A binder to this bacterial DUF1844 domain-containing protein faced a mixed surface: helices on which aromatic and aliphatic side chains lie among glutamines and arginines, with loops alongside. The chemical problem was to cover the greasy parts without stranding the polar groups between them.

Target: MEHNDRNDQLFQGLVFQYQQMTMMALGKISRPEGGIQSNLEEASLYIDLLAMIEEKTRGNLSGPLHRFITQTLQDLRLNFVDETQRARAAANGSPDESDAESGDTPQG

Starting design, a 63-residue minibinder: SREEALRKLLELTREQLEYVIRIYRRSVAEGIPPGRRIFSREMVEAGVSWYRLLKREYEKMKA

Structure prediction before any mutation:
């Protein structure tokens, strides 16, 4: 009885931590040491690890916990795609970058 | 020590949770739709549940 509650809380904590690590790696929240630093390879690794955890626990979770981890994975994957597309668009530059050419915004 | 390590983890988790709640509240105030928020209500609740577990473990170790 209490063991079920404890394991549920541990599992929720595990999912919470992976979501935090992934959002940090996506550059959506600051890291504890400070600053926003994105690393899409790192984010992809955390999503893959959480997906492995979902697969290994399939059939052994309560309905609410199963929905929690699967919904979290879906949300993280959507965020990963969004950030990948944002990085791709930034690398291609703005369509009117050449017109101004004062060089005021040198970002890629 | 185990007690010191758990105390530090509890403190870090509390700070992490406070940050999460602040961002969640800001997202609500800014009208960001639930599906676009960095943290869902369910994720905030998971963080609270995790913090409560760590707090209980720490109190057991001190007793």
């Amino acid at each position: 009885m209490e063991h079920n509650d404890r394991n549920d809380q541990l599992f929720q904590g595990l999912v919470f931590q992976y979501q935090q690590m992934t959002m940090m790696a996506l550059g959506k929240i600051s890291r504890p040491e400070g600053g926003i630093q994105s690393n899409l390879e790192e984010a992809s690794l955390y999503i893959d690890l959480l997906a492995m955890i979902e697969e290994k626990t399939r059939g052994n979770l309560s309905g609410p916990l199963h929905r929690f981890i699967t919904q979290t994975l879906q949300d993280l994957r959507l965020n990963f795609v969004d950030e990948t597309q944002r990085a791709r668009a930034a690398a291609n530059g703005s369509p009117d970058e050449s017109d101004a050419e004062s060089g005021d915004t040198p970002q890629g | 020590s185990r007690e010191e390590a758990l105390r530090k983890l509890l403190e870090l988790t509390r700070e992490q949770l406070e940050y999460v709640i602040r961002i969640y509240r800001r997202s609500v105030a800014e009208g960001i739709p639930p599906g676009r928020r960095i943290f869902s209500r369910e994720m905030v609740e998971a963080g609270v549940s995790w913090y409560r577990l760590l707090k209980r473990e720490y109190e057991k170790m001190k007793a």

The binder met the target with two helices and the loop joining them. All structures and binding effects here came from calculation, not from experiment. Residues belong to the binder unless marked as the target's.

## Round 1

E42→W with W50→Y gave a large predicted gain and became the running best. On the second helix, E42 had touched only target F68, whereas tryptophan also reached target R67 and Q71. The smaller Y50 stayed against target G13 but let go of target L10. Elsewhere, V20 reached target Q20, S49 gained a backbone hydrogen bond with target Q9, and Y19 lost its hydrogen bonds to target S30. Neither mutation could be credited alone.

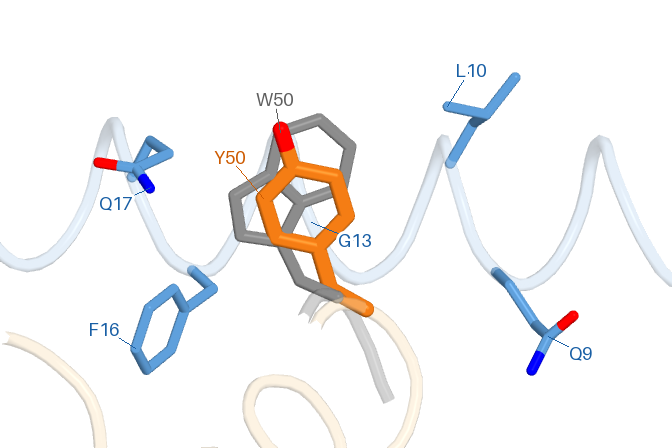
W50→Y near target Q9, L10, G13, F16 and Q17, with the old side chain gray, the new one orange and target residues blue. Only one of the repeated predictions is pictured each time, with dashes for its possible hydrogen bonds; the text goes by what most predictions agree on, which may be fewer bonds.

## Round 2

R26→H, I38→Q and F39→E were predicted to impair binding severely, and the model could not place the variant reliably. R26 had only grazed the target's tail, but loop residues I38 and F39 had together covered target Q19, Q20, M23 and I29. Polar replacements probably suited this partly greasy patch poorly.

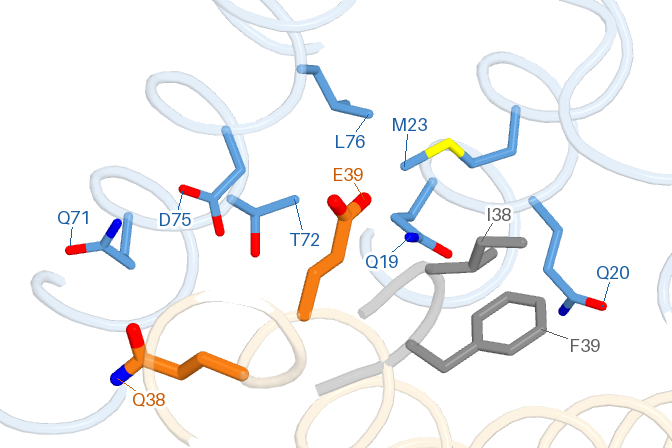
I38→Q and F39→E, overlaid on the earlier design's pose, with target Q19, Q20 and M23.

## Round 3

F39→Y, M43→L and Y50→F made the design far less likely to bind, by the model, and left its position uncertain. M43 had rested against target F16, Q19 and F68. The changes were conservative, but adding a hydroxyl beside target I29 or removing one near target G13 may have mattered.

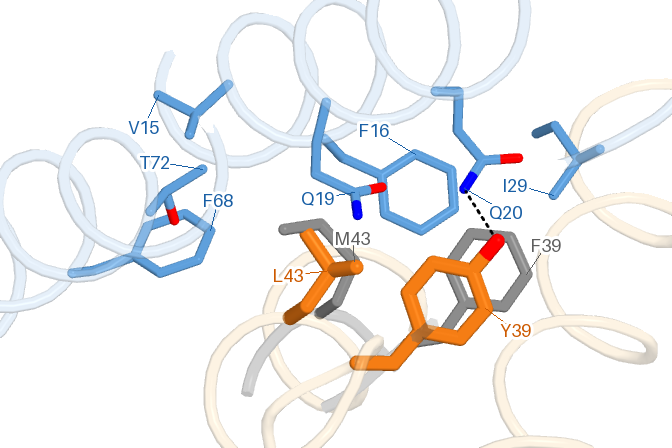
M43→L and F39→Y among target F16, Q19, Q20, I29 and F68.

## Round 4

R2→E with M43→L left predicted binding about unchanged, and neither was kept. Position 2 had no lasting target contact in either form. Leucine, similarly hydrophobic and close in size, retained methionine's contacts with target F16, Q19 and F68, making it an unlikely sole cause of the previous loss.

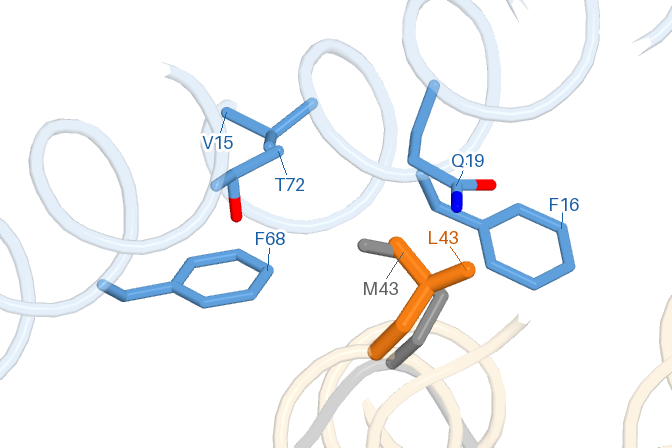
M43→L beside target V15, F16, Q19, F68 and T72.

## Round 5

I38→V and Y50→H were predicted to destabilize the complex greatly, with no dependable arrangement emerging. Valine shortened the side chain that had reached target M23 and I29, while histidine put a smaller, more polar ring over target G13. Either could have loosened the fit.

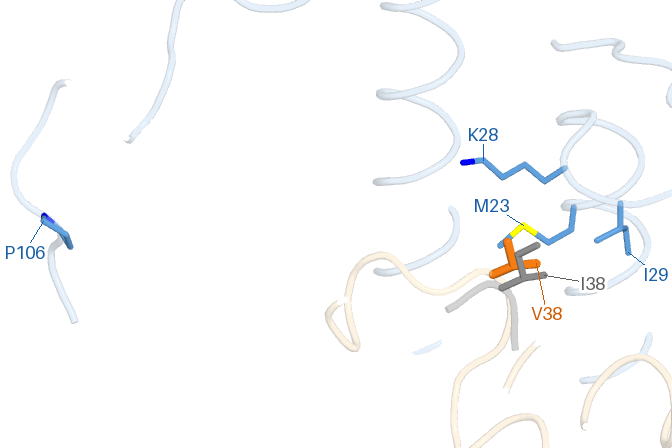
I38→V near target M23, K28, I29 and P106.

## Round 6

E15→G was predicted to improve binding and joined the running best. The first-helix glutamate had made no persistent contact, and glycine only brushed target Q107. However, Y19 now touched target D104, I23 touched target E101, and R26 formed a salt bridge with that same glutamate. Removing a negative charge may have let the target's acidic tail approach, despite glycine's usual cost to a helix.

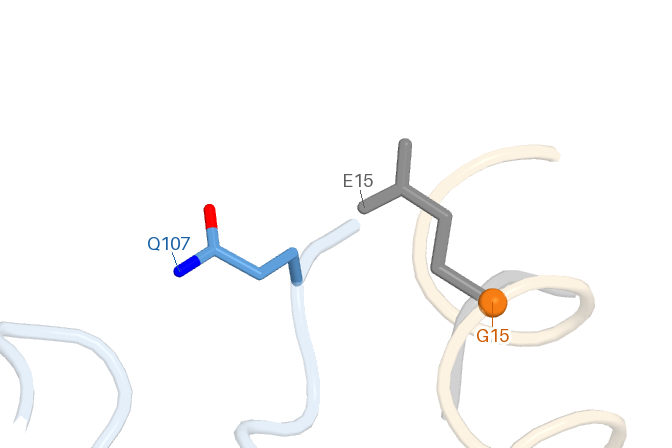
E15→G beside target Q107.

## Round 7

L12→Y, A46→T and L53→I produced a large predicted loss and no trustworthy placement. L12 had touched target G108, A46 had sat against target Q12 and F68, and L53 had spanned target R6, Q9 and L10. Threonine and isoleucine both branch close to the backbone, which may have disturbed the second helix or its fit.

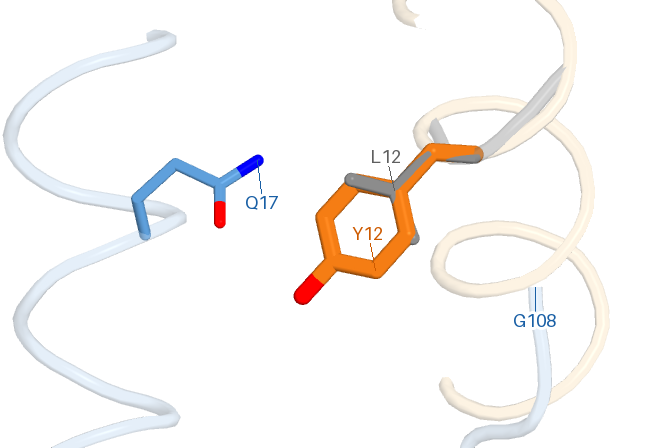
L12→Y, superimposed on the earlier design's pose, with target Q17 and G108.

## Round 8

With V20→F and R26→K, the design was far inferior by the score, and its docking was unresolved. Valine had fitted against target F16 and Q20, where a phenyl ring may have been too bulky. Lysine kept the charge of R26, though perhaps not its salt bridges to target E101 and D104.

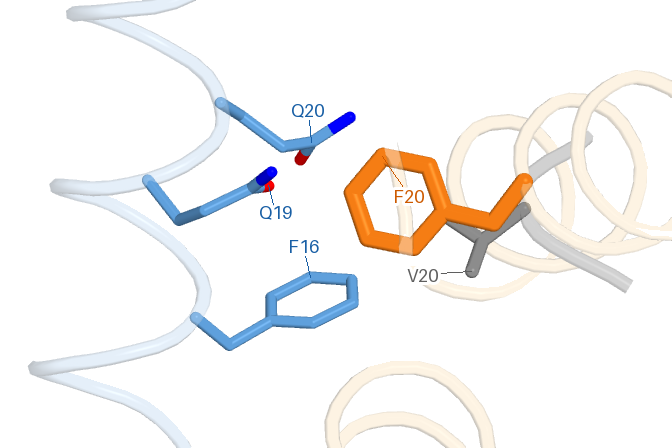
V20→F against target F16, Q19 and Q20.

## Round 9

L12→Q, Q16→H and E57→D were predicted to impair binding. Q12 lost leucine's contact with target G108, and H16 stayed against target F16 but lacked glutamine's hydrogen bond to target Q17. The shorter D57 preserved the salt bridge with target R6, while W42 slipped off target R67. The missing hydrogen bond was one plausible cost among several.

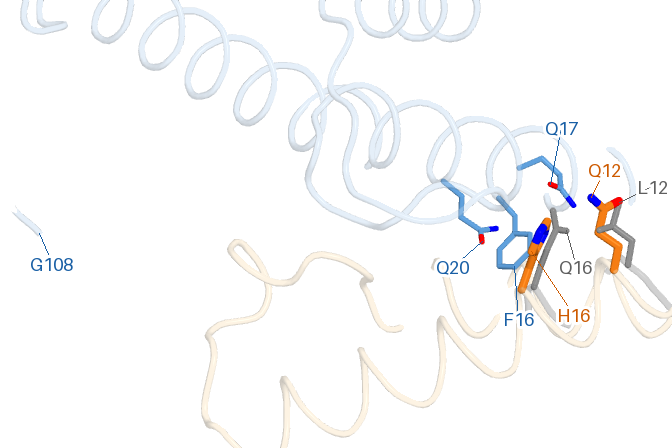
Q16→H and L12→Q with target F16, Q17, Q20 and G108.

## Round 10

Y50→F together with L53→Q brought a steep predicted loss, leaving the binding geometry in doubt. Y50 again gave up its hydroxyl near target G13. Glutamine put a polar amide where leucine had covered target L10 and neighbouring R6 and Q9, possibly weakening that hydrophobic contact.

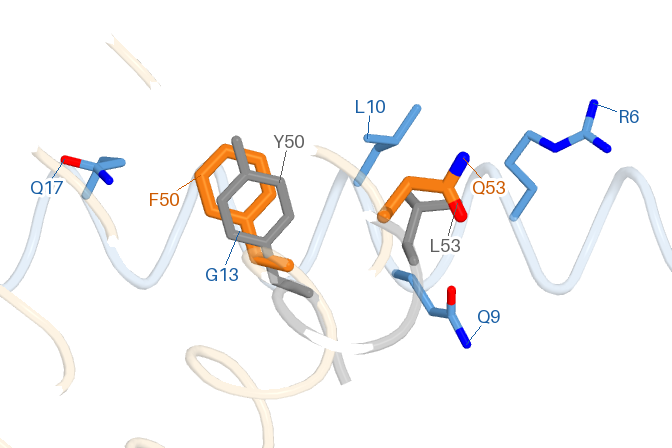
Y50→F and L53→Q along target R6, Q9, L10 and G13.

## Round 11

Q16→L and L17→I were predicted to destabilize the complex strongly, and the model settled on no convincing structure. Both original residues had leaned on target F16. Leucine, like the earlier histidine, may have suffered from losing the hydrogen bond to target Q17, though the reshaped residue 17 could also have contributed.

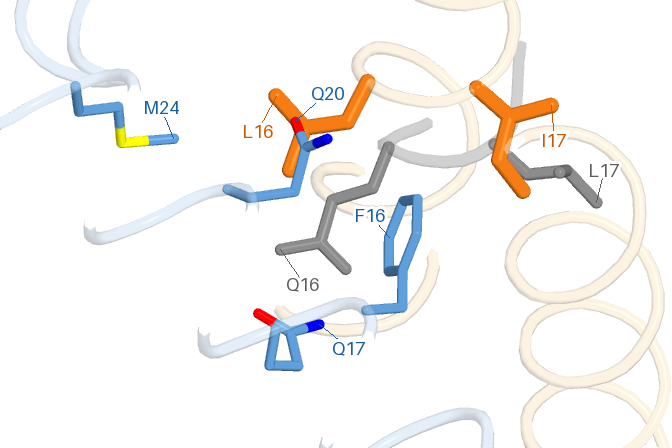
Q16→L and L17→I near target F16, Q17, Q20 and M24.

## Round 12

The pair F39→W and L53→A was far less likely to bind, by the model, which could not locate it with confidence. Tryptophan enlarged the ring lying against target Q19, Q20 and I29, and alanine removed most of the side chain reaching target L10. Crowding at one site or a gap at the other could have explained this.

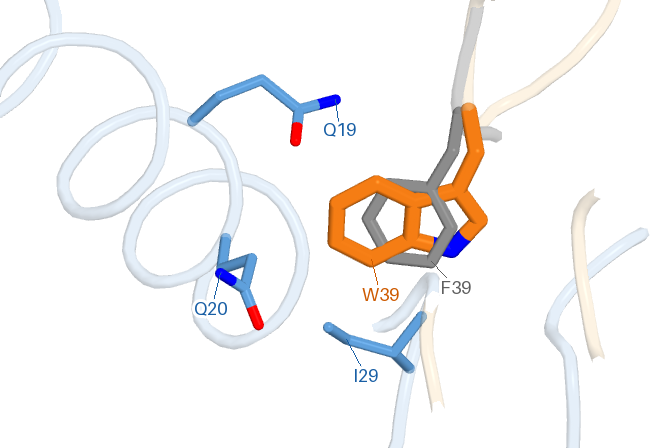
F39→W, laid over the earlier design's pose, with target Q19, Q20 and I29.

## Round 13

F39→T, A46→T and G47→Y gave a heavy predicted loss without a well-defined complex. The loop lost its aromatic ring, and larger side chains arrived where A46 had met target Q12 and F68 and G47 had skimmed target F16. The second helix may have had no room for them.

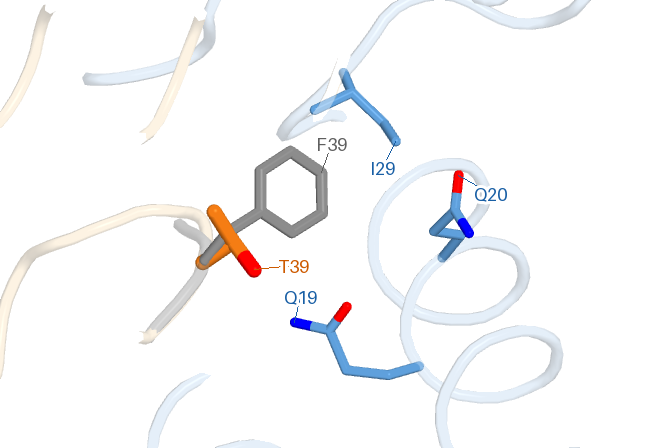
F39→T, shown on the earlier design's pose, with target Q19, Q20 and I29.

## Round 14

R2→E, M43→L and K60→E were predicted to stabilize the complex, and all three entered the running best. Positions 2 and 60 made no sustained target contact before or after. L43 kept target F16, Q19 and F68 but not V15, and the tail contacts gained in round 6 disappeared. The contacts did not explain the gain. K60→E was the addition to round 4's neutral pair, but the background now also held G15, so it was not isolated.

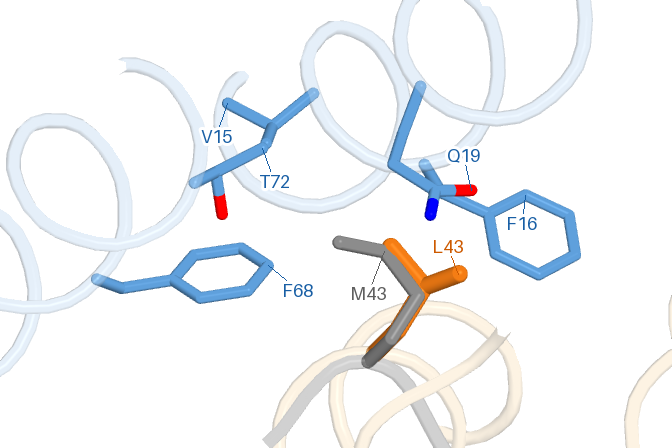
M43→L among target V15, F16, Q19, F68 and T72.

## Round 15

Y19→R with A46→E was far inferior by the score. Arginine kept tyrosine's contact with target I29 and added hydrogen bonds to target S30. Glutamate kept alanine's neighbours, target Q12 and F68, and hydrogen-bonded to the former. The new bonds may not have repaid the cost of enclosing a larger, charged group beside a phenyl ring.

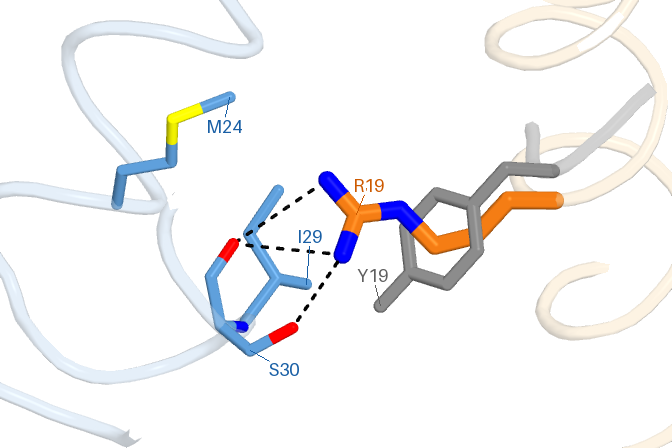
Y19→R near target M24, I29 and S30.

## Round 16

Q16→M, F39→Y and G47→A were predicted to impair binding sharply, and no credible placement was found. Methionine lacked the amide that had bonded to target Q17, tyrosine added a hydroxyl near target I29, and alanine added a methyl near target F16. Their effects could not be separated.

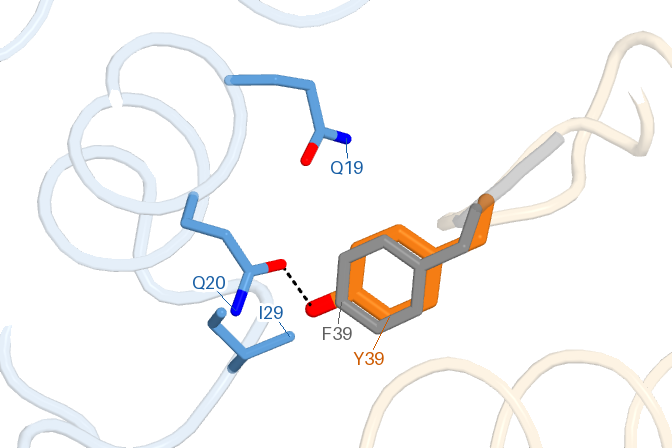
F39→Y beside target Q19, Q20 and I29.

## Round 17

A46→H alone caused a large predicted loss. Histidine still touched target Q12 and F68 and hydrogen-bonded to Q12, while S49 gained a hydrogen bond to target Q9. Yet V20 and F39 both lost target Q20, and I38 lost target I29. The larger residue probably levered the binder out of position, consistent with the threonine and glutamate variants.

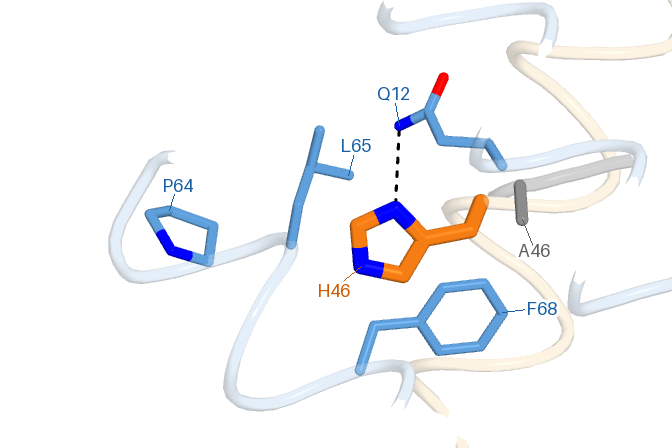
A46→H among target Q12, P64, L65 and F68.

## Round 18

A46→T and Y50→H left the design much less likely to bind, by the model, with its orientation undetermined. Threonine again added bulk by target Q12 and F68, and histidine replaced the ring over target G13. Each had appeared only in losing combinations, so their shares remained unknown.

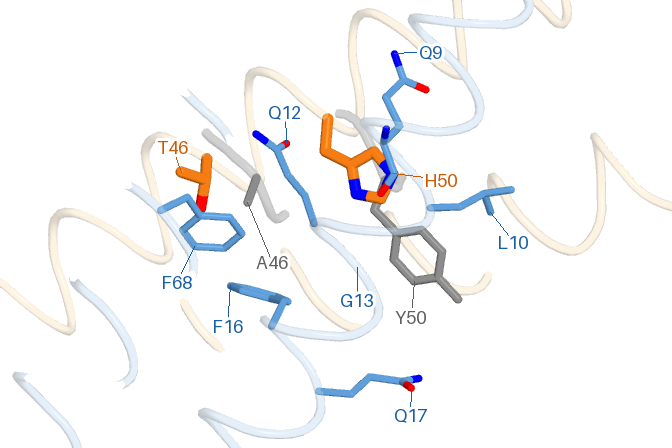
Y50→H and A46→T along target Q12, G13, F16 and F68.

## Round 19

W42→D made no appreciable difference to predicted binding, and tryptophan stayed. Aspartate touched target F68 but gave up target R67 and Q71. Those contacts therefore seemed dispensable, hinting that W50→Y had mattered more in round 1.

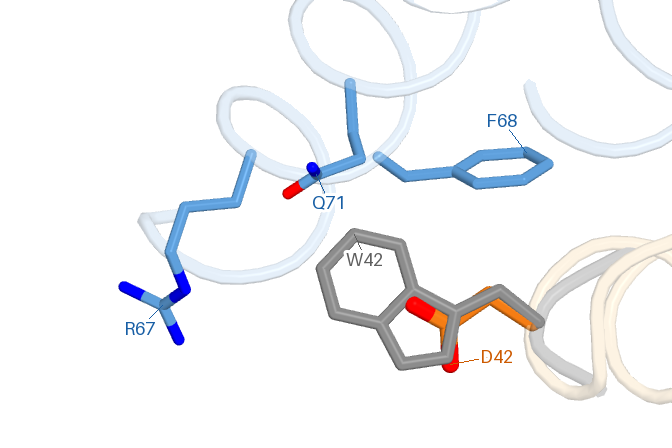
W42→D beside target R67, F68 and Q71.

## The final design

The best design overall came from round 14 and carried R2→E, E15→G, E42→W, M43→L, W50→Y and K60→E. It was predicted to bind far better than the start, with a confidently modelled interface.

Final sequence: SEEEALRKLLELTRGQLEYVIRIYRRSVAEGIPPGRRIFSRWLVEAGVSYYRLLKREYEEMKA

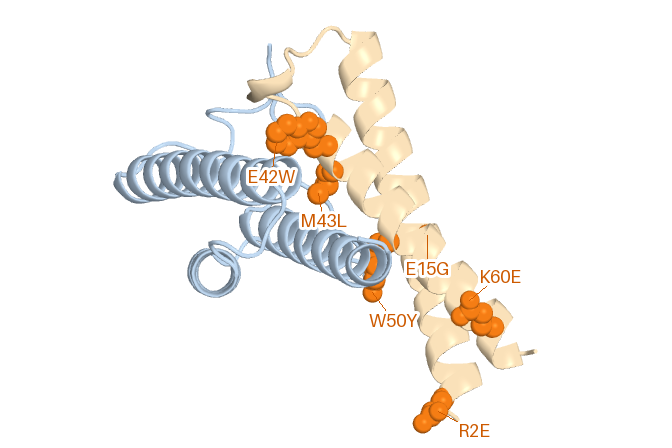
The whole final complex, with the target pale blue, the binder pale orange and side chains that differ from the start as orange spheres.

## What this target wants

The predictions favored a close-fitting hydrophobic centre: L17, V20 and leucine or methionine at 43 around target F16, with I38 and F39 covering the patch formed by target Q19, Q20, M23 and I29. Along the second helix, they favored a small alanine at 46, tyrosine at 50 over target G13, and leucine at 53 against target L10. The best design's polar contacts linked Q16 to target Q17, the I38 backbone to target Q19, S49 and R56 to target Q9 and, for S49, Q12, and an acid at 57 to target R6. Position 42 accepted very different side chains, and removing the acid at 15 helped in the model.

The clearest thing to avoid was bulk at 46, even when it added a hydrogen bond. The predictions also disfavored replacing Q16, I38, F39, Y50 or L53, although those changes were only ever tried in combination.